# Tuning a minibinder against FabZ

The target is bacterial 3-hydroxyacyl-[acyl-carrier-protein] dehydratase FabZ.

Target sequence: MTSDISTLDIKEIVRLLPHRYPFLLVDRILAGEKSKSMIGLKNVSMNEPYFQGHFPSDPIMPGVLILEGMAQVGGILAYYSLPEMIGKKLIYFAGIDKVRFRRPVVPGDQLIFEMTVIKHKGKIWKMAGKATVDSEVVAEAEFMAAFV

Starting binder sequence: SAAWARMLRGLLHRLALIWRSKDFERDPAVLKREFLLVASLMREQLRKLGAPTEEVEEFMEEVRRGQ

Predicted structure:
Amino acid sequence: MTSDISTLDIKEIVRLLPHRYPFLLVDRILAGEKSKSMIGLKNVSMNEPYFQGHFPSDPIMPGVLILEGMAQVGGILAYYSLPEMIGKKLIYFAGIDKVRFRRPVVPGDQLIFEMTVIKHKGKIWKMAGKATVDSEVVAEAEFMAAFV
Amino acid sequence: SAAWARMLRGLLHRLALIWRSKDFERDPAVLKREFLLVASLMREQLRKLGAPTEEVEEFMEEVRRGQ
Repeated sequence: MTSDISTLDIKEIVRLLPHRYPFLLVDRILAGEKSKSMIGLKNVSMNEPYFQGHFPSDPIMPGVLILEGMAQVGGILAYYSLPEMIGKKLIYFAGIDKVRFRRPVVPGDQLIFEMTVIKHKGKIWKMAGKATVDSEVVAEAEFMAAFV
Repeated sequence: SAAWARMLRGLLHRLALIWRSKDFERDPAVLKREFLLVASLMREQLRKLGAPTEEVEEFMEEVRRGQ
């Protein structure tokens, strides 16, 4: 992002990721820096399918789907950093560690996914992930991924 | 449909990585419920597509056993 756009819209995101409804969990990229960081956004709405079962009188977004949203931003970061891999290699997650779920996320929340590169060597990426709502951390984890 | 199946397989893989790592600071009973919920939504999507559900059902059983 030091060299280009401050945002990616959904049309650009779907060119980078194979994910589709109901498991495409990133609505917009807000900012990023090649090989350094990326910030994505997801609006959480009551009409999402997992609220029918989690829980009918107490809608809470499953924590594992928050982590999936972080992973999707991480994938976008990797493709944005190495655009020659688009259409040639898939991003494969080899590990997810140090998972913490700090607060429930509910309909009406706007999730901000912050992915930061800890280490990038060749096609291998280690990233720190943090999800916030209203600037408060709701989840975090470490991710290891590679182009395969 | 091939892209959809690839996406669902990728999601299942990430769920399995999280579950098997045990490197999380959250009540395992809460995570078990969430894993089973997400896996059941994946199973519903596979059924609508007429696709096999065996891998997802195996994962759900792994989660139920506490593996």

All structures here are computed, and each mutation's effect is inferred from the predicted interface rather than measured.

## 1. p.Phe35Met

Problem: Phe35, in the binder's second helix, rests against FabZ's Val64. For predicted binding, is p.Phe35Met an upgrade or a downgrade?

Solution: An upgrade, and this candidate becomes the running best. Met35 keeps the contact, binder Ile18 joins it at Val64, and binder Asp23 gains a salt bridge to FabZ's Arg100. Flexible methionine may let its neighbours settle better than a rigid ring does.

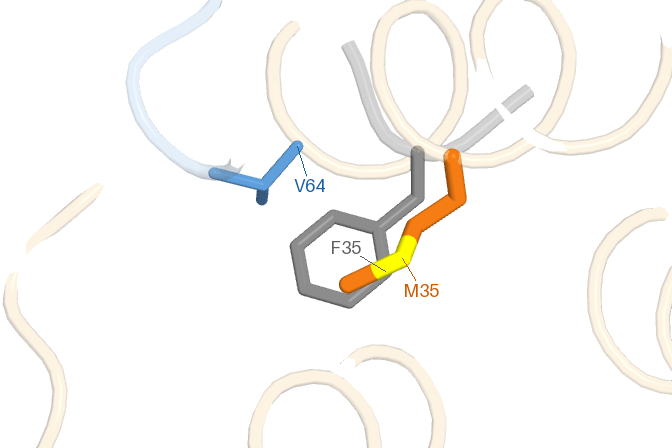
The p.Phe35Met site beside FabZ's Val64, with the old side chain gray, the new one orange and target residues blue. In every panel, a dashed line is a polar contact in that particular model; the description keeps to bonds found in a majority of the models.

## 2. p.Leu11His and p.His13Ile

Problem: In the binder's first helix, Leu11 touches FabZ's Phe23 and Glu68, while His13 hydrogen-bonds to FabZ's Tyr92 and Phe93 backbone. How would p.Leu11His with p.His13Ile change engagement?

Solution: Predicted engagement is about unchanged, so the running best stays. His11 keeps leucine's partners, while Ile13 makes no stable contact. The hydrogen bonds from position 13 seem dispensable, at least in this pairing.

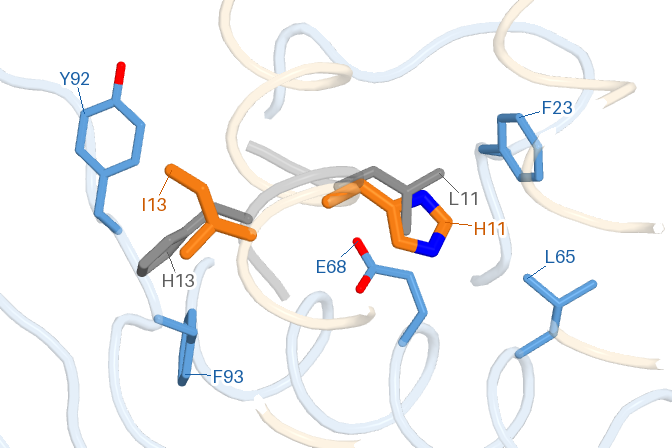
The p.Leu11His and p.His13Ile sites with FabZ's Phe23, Glu68, Tyr92 and Phe93.

## 3. p.Arg14Lys and p.Arg33Ala

Problem: Binder Arg14, in the first helix, forms a salt bridge with FabZ's Glu68 and lies against its Phe93 and Ile96. Second-helix Arg33 touches FabZ's Phe55. Do p.Arg14Lys and p.Arg33Ala make this a weaker binder?

Solution: No, predicted binding is much the same, and neither is kept. Lys14, still positive, preserves those contacts and adds FabZ's Ala71. Ala33 lets go of Phe55, apparently at little cost.

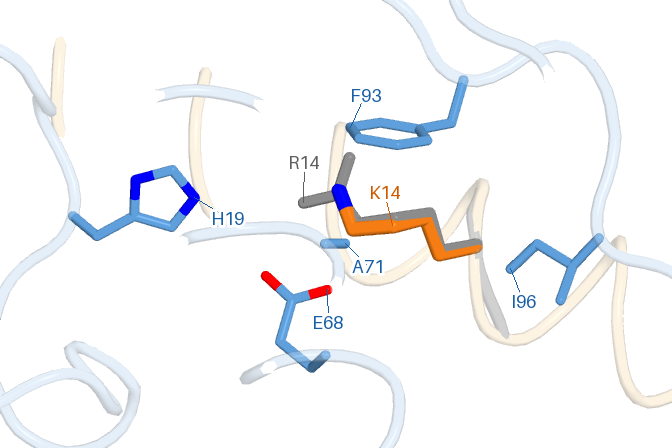
The p.Arg14Lys site among FabZ's Glu68, Ala71, Phe93 and Ile96.

## 4. p.Leu11Arg and p.Arg33Lys

Problem: Binder Leu11 sits against FabZ's Phe23 and Glu68, and binder Arg33 against its Phe55. Is the candidate with p.Leu11Arg and p.Arg33Lys worse at binding than the running best?

Solution: Yes, it is predicted to be far worse and is dropped. Arg11 gains a salt bridge to Glu68 and a hydrogen bond to the Phe23 backbone, but Lys33 has no lasting partner and binder Arg6 leaves FabZ's Leu90. Since candidate 3 tolerates losing the Phe55 contact, Arg11 is the likelier culprit: burying its charge may cost more than the new bonds repay.

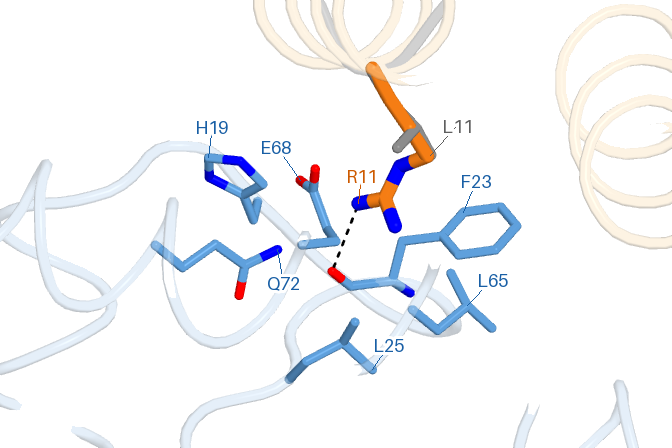
The p.Leu11Arg site with FabZ's Phe23, Leu65 and Glu68.

## 5. p.Met7Glu and p.Arg26Leu

Problem: Met7, in the binder's first helix, touches FabZ's Pro18, His19 and Leu90. Arg26, in the binder's loop, leans on FabZ's Phe101. Are p.Met7Glu and p.Arg26Leu likely to hurt the interaction?

Solution: No, it is expected to stay about the same, and the running best stands. Glu7 hydrogen-bonds to His19 but loses Leu90 and sits near FabZ's similarly charged Glu68, effects that may cancel. Leu26 still meets Phe101.

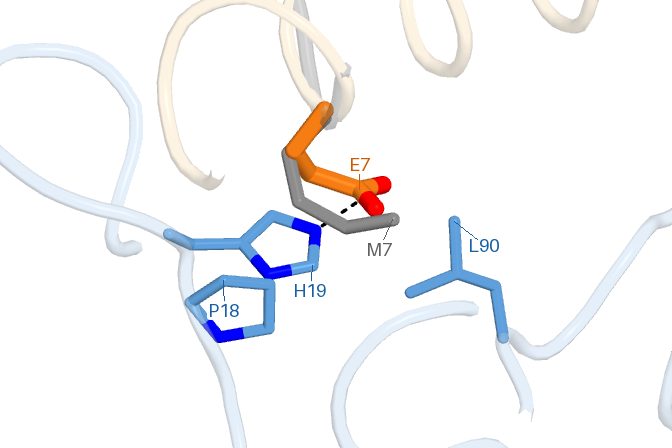
The p.Met7Glu site near FabZ's Pro18, His19 and Leu90.

## 6. p.Arg14Tyr

Problem: Binder Arg14 pairs its positive charge with FabZ's Glu68. Is p.Arg14Tyr an upgrade or a downgrade for binding?

Solution: Neither; the prediction is a sideways move, and it is not kept. Tyr14 hydrogen-bonds to FabZ's Leu67 backbone and contacts its Glu68, Phe93, Ile96 and Phe143. That packing may offset the missing salt bridge and the polar contacts lost by binder His13 and Asp23.

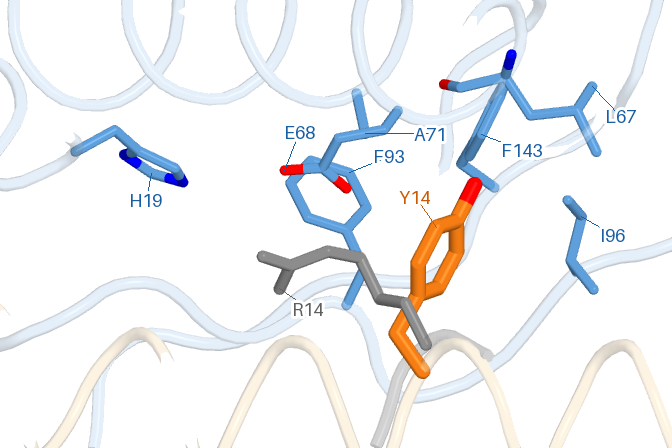
The p.Arg14Tyr site among FabZ's Leu67, Glu68, Phe93, Ile96 and Phe143.

## 7. p.Ile18Leu and p.Gln45Ile

Problem: The binder's first-helix Ile18 nestles against FabZ's Val64, Leu67 and Ile96, and its second-helix Gln45 touches FabZ's Pro22. How would p.Ile18Leu with p.Gln45Ile change engagement?

Solution: Modelled engagement stays level, so neither carries forward. Both new residues keep the old partners, although a few contacts shift elsewhere. The greasy patch around position 18 appears to accept either isomer.

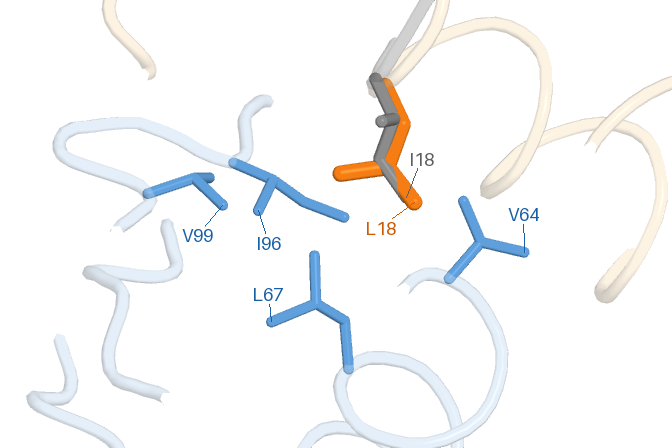
The p.Ile18Leu site with FabZ's Val64, Leu67 and Ile96.

## 8. p.Glu34Ile and p.Leu37Phe

Problem: In the binder's second helix, Glu34 hydrogen-bonds to the backbone of FabZ's Gly63 and Val64 and touches its His54 and Pro62. Binder Leu37 meets FabZ's Tyr50, Gly53 and His54. Do p.Glu34Ile and p.Leu37Phe make a weaker binder?

Solution: Yes, far weaker by prediction, and the pair is discarded. The binder cannot be placed reliably, so there are no new contacts to interpret. Isoleucine's side chain cannot hydrogen-bond and phenylalanine may crowd the surface; either could be responsible.

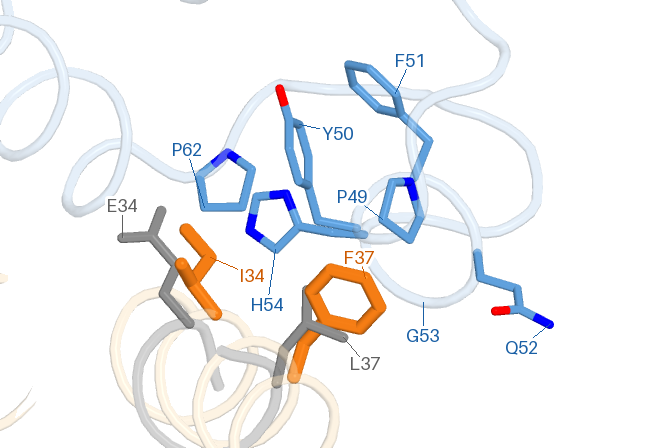
The p.Glu34Ile and p.Leu37Phe candidate laid onto the earlier design's pose, near FabZ's Tyr50, Gly53, His54 and Pro62.

## 9. p.Arg14Pro and p.Glu34Asp

Problem: Binder Arg14 bridges to FabZ's Glu68, while binder Glu34 holds the target backbone at Gly63 and Val64. Is the candidate with p.Arg14Pro and p.Glu34Asp worse at binding than the running best?

Solution: Yes, computed binding is far worse, and it is set aside. Pro14 touches only FabZ's Ile96. The shorter Asp34 bonds to FabZ's His54 and Gly63 but misses Val64. Proline probably distorts the first helix, though the two effects cannot be separated.

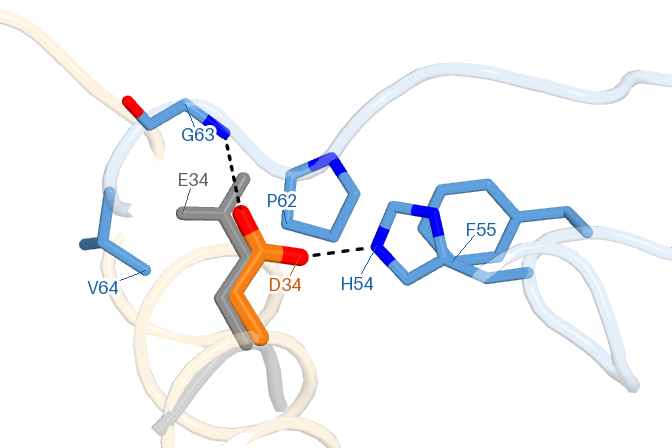
The p.Glu34Asp site beside FabZ's His54, Pro62, Gly63 and Val64.

## 10. p.Leu41Met and p.Met42Ile

Problem: In the binder's second helix, Leu41 contacts FabZ's Phe23, Pro49 and Tyr50, and binder Met42 shares Phe23. Are p.Leu41Met and p.Met42Ile likely to hurt the interaction?

Solution: No, they are predicted to help, giving a new running best. Met41 and Ile42 keep the same partners, while binder Leu37 loses Tyr50. The contacts do not explain the gain, and neither mutation can be credited alone.

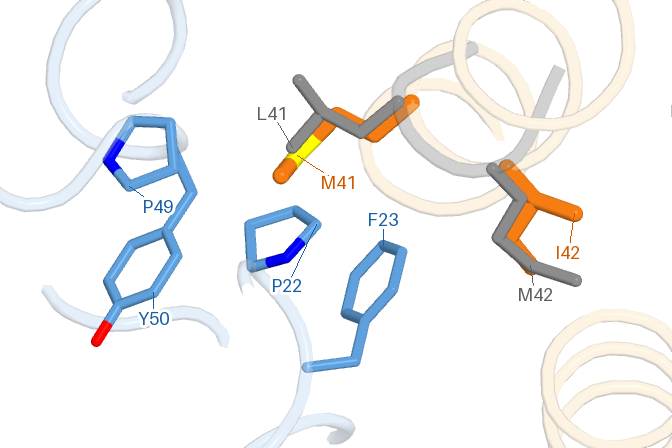
The p.Leu41Met and p.Met42Ile sites with FabZ's Phe23, Pro49 and Tyr50.

## 11. p.Leu15Trp and p.Val38Phe

Problem: The binder's first-helix Leu15 touches FabZ's Val64, and its second-helix Val38 touches FabZ's Leu65. For binding, is p.Leu15Trp with p.Val38Phe an upgrade or a downgrade?

Solution: A large predicted downgrade, so both are dropped. Trp15 adds FabZ's Leu67 and Glu68, and Phe38 adds its Phe23, but binder Leu11, His13 and Arg14 all give up contacts. One or both bulky rings may push the first helix out of position.

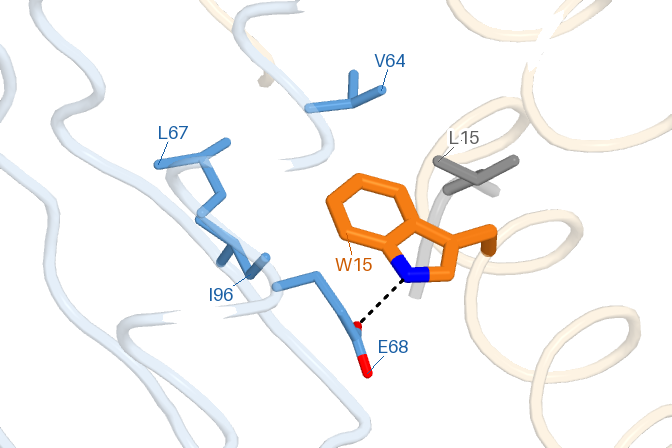
The p.Leu15Trp site against FabZ's Val64, Leu67 and Glu68.

## 12. p.Trp4Arg and p.Phe24Val

Problem: Trp4, early in the binder's first helix, grazes FabZ's Arg20 and Tyr21. Phe24, in the binder's loop, rests on FabZ's Val99. How would p.Trp4Arg with p.Phe24Val change engagement?

Solution: The pair strengthens predicted engagement and joins the running best. Val24 keeps Val99, and binder Ser21 gains hydrogen bonds to FabZ's Asp97 and Ile96 backbone. Arg4 sits near the similarly charged Arg20, an unlikely benefit. A better-seated loop may be the reason, but neither mutation is tested alone.

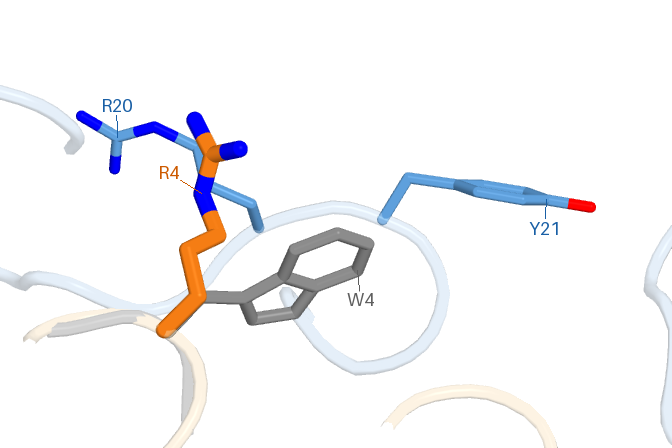
The p.Trp4Arg site near FabZ's Arg20 and Tyr21.

## 13. p.Arg6Met and p.Ile42Tyr

Problem: Binder Arg6, in the first helix, brushes FabZ's Leu90, while binder Ile42 lies on its Phe23. Do p.Arg6Met and p.Ile42Tyr make a weaker binder?

Solution: No, modelled binding is essentially unchanged, and the running best stays. Met6 remains a glancing contact and Tyr42 keeps Phe23, suggesting that position 42 has room for a ring.

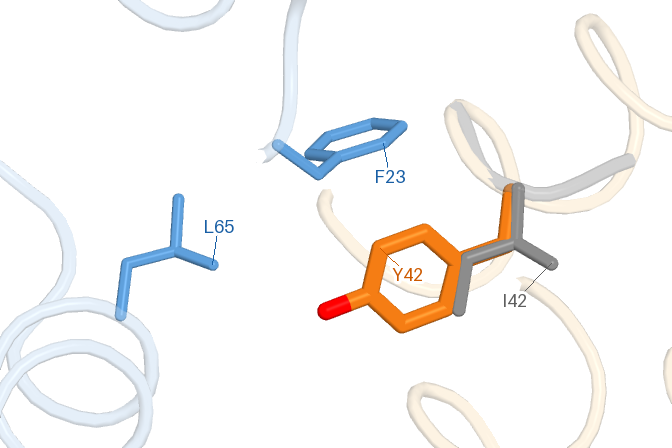
The p.Ile42Tyr site with FabZ's Phe23 and Leu65.

## 14. p.Asp23Asn

Problem: Asp23, in the binder's loop, pairs its backbone with that of FabZ's Lys98 and Val99 and forms a salt bridge to FabZ's Arg100. Is the p.Asp23Asn candidate worse at binding than the running best?

Solution: No, it is predicted to be roughly equivalent and is not adopted. Asn23 retains the backbone pairing and hydrogen-bonds to Arg100, so the charge itself seems optional.

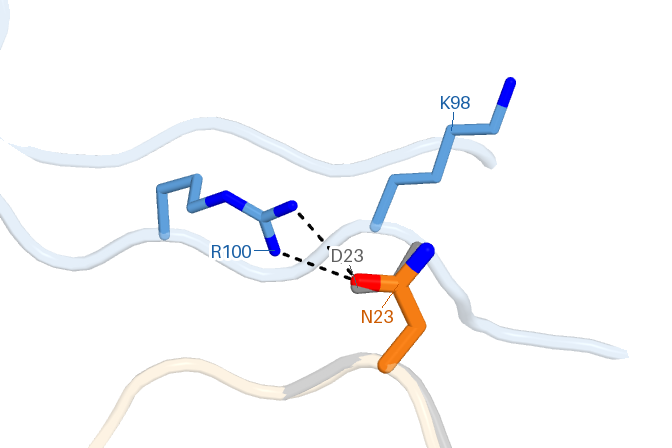
The p.Asp23Asn site beside FabZ's Lys98 and Arg100.

## 15. p.Arg4Gln and p.Leu11Met

Problem: Binder Arg4 lies near FabZ's Arg20, and binder Leu11 contacts its Phe23 and Glu68. Are p.Arg4Gln and p.Leu11Met likely to hurt the interaction?

Solution: No, the computed interaction holds steady, and neither is kept. Gln4 removes the like-charge pairing and hydrogen-bonds to FabZ's Pro18 backbone, while Met11 adds FabZ's His19. Perhaps position 4 is too exposed to water for its charge to matter much.

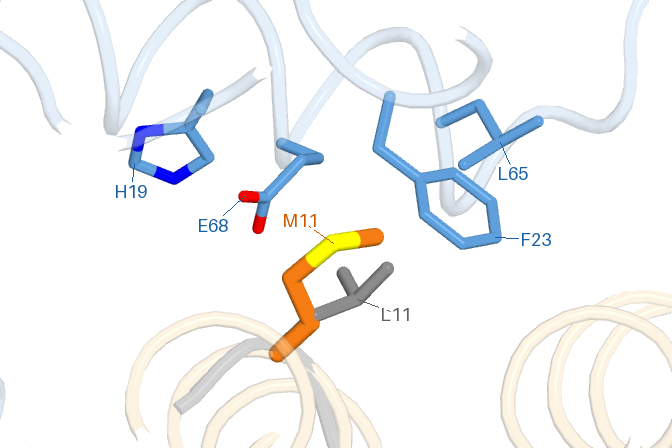
The p.Leu11Met site among FabZ's His19, Phe23 and Glu68.

## 16. p.Leu11Met and p.Arg26Lys

Problem: Binder Leu11 meets FabZ's Phe23 and Glu68, and binder Arg26 meets its Phe101. Is p.Leu11Met with p.Arg26Lys an upgrade or a downgrade for binding?

Solution: Neither; it is a predicted sideways move that leaves the running best in place. Met11 and Lys26 keep those partners, probably because each preserves the old residue's character.

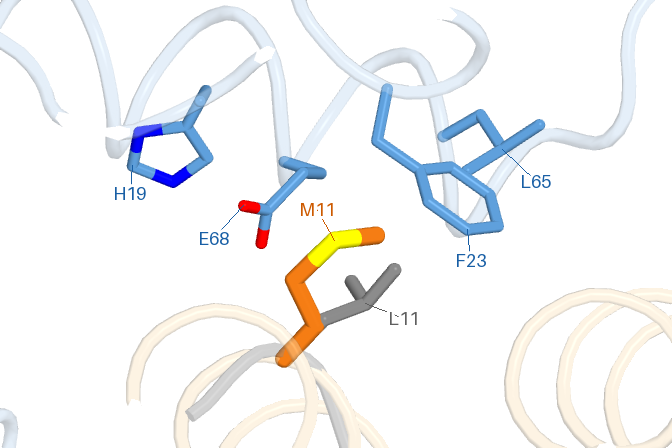
The p.Leu11Met site with FabZ's Phe23, Leu65 and Glu68.

## What FabZ wants from a binder

The overall best is candidate 12, which carries p.Trp4Arg, p.Phe24Val, p.Phe35Met, p.Leu41Met and p.Met42Ile. Its predicted binding is far better than the starting design's, and its interface is modelled with confidence.

Final binder sequence: SAARARMLRGLLHRLALIWRSKDVERDPAVLKREMLLVASMIREQLRKLGAPTEEVEEFMEEVRRGQ

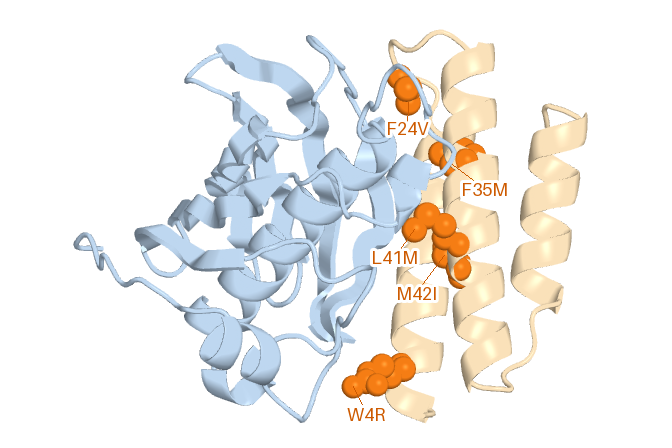
The final complex, with FabZ pale blue, the binder pale orange and side chains that differ from the start as orange spheres.

The predictions favor moderately sized hydrophobic side chains over two FabZ patches. Binder Leu15, Ile18, Met35 and Val38 cover the target's Val64, Leu65 and Leu67, while binder Leu8, Leu11, Met41 and Ile42 surround its Phe23. Methionine is preferred to phenylalanine at 35, the only gain traced to a single mutation.

They also favor keeping binder Glu34 against the backbone of FabZ's Gly63 and Val64, with binder Leu37 alongside, although both are only varied in double mutants. Position 14 suits a long side chain reaching FabZ's Glu68, Phe93 and Ile96, whether arginine, lysine or tyrosine. The favored loop carries Val24 and hydrogen-bonds along FabZ from Ile96 to Arg100. Binder positions 4, 6, 7, 13, 23, 26, 33 and 45 tolerate the alternatives tried in at least one candidate.

The likely things to avoid, each inferred from paired mutations, are arginine at 11, proline at 14, shorter or nonpolar replacements at 34, and large rings at 15 and 38 together. An added contact appears to be worth little if it unsettles the fit around it.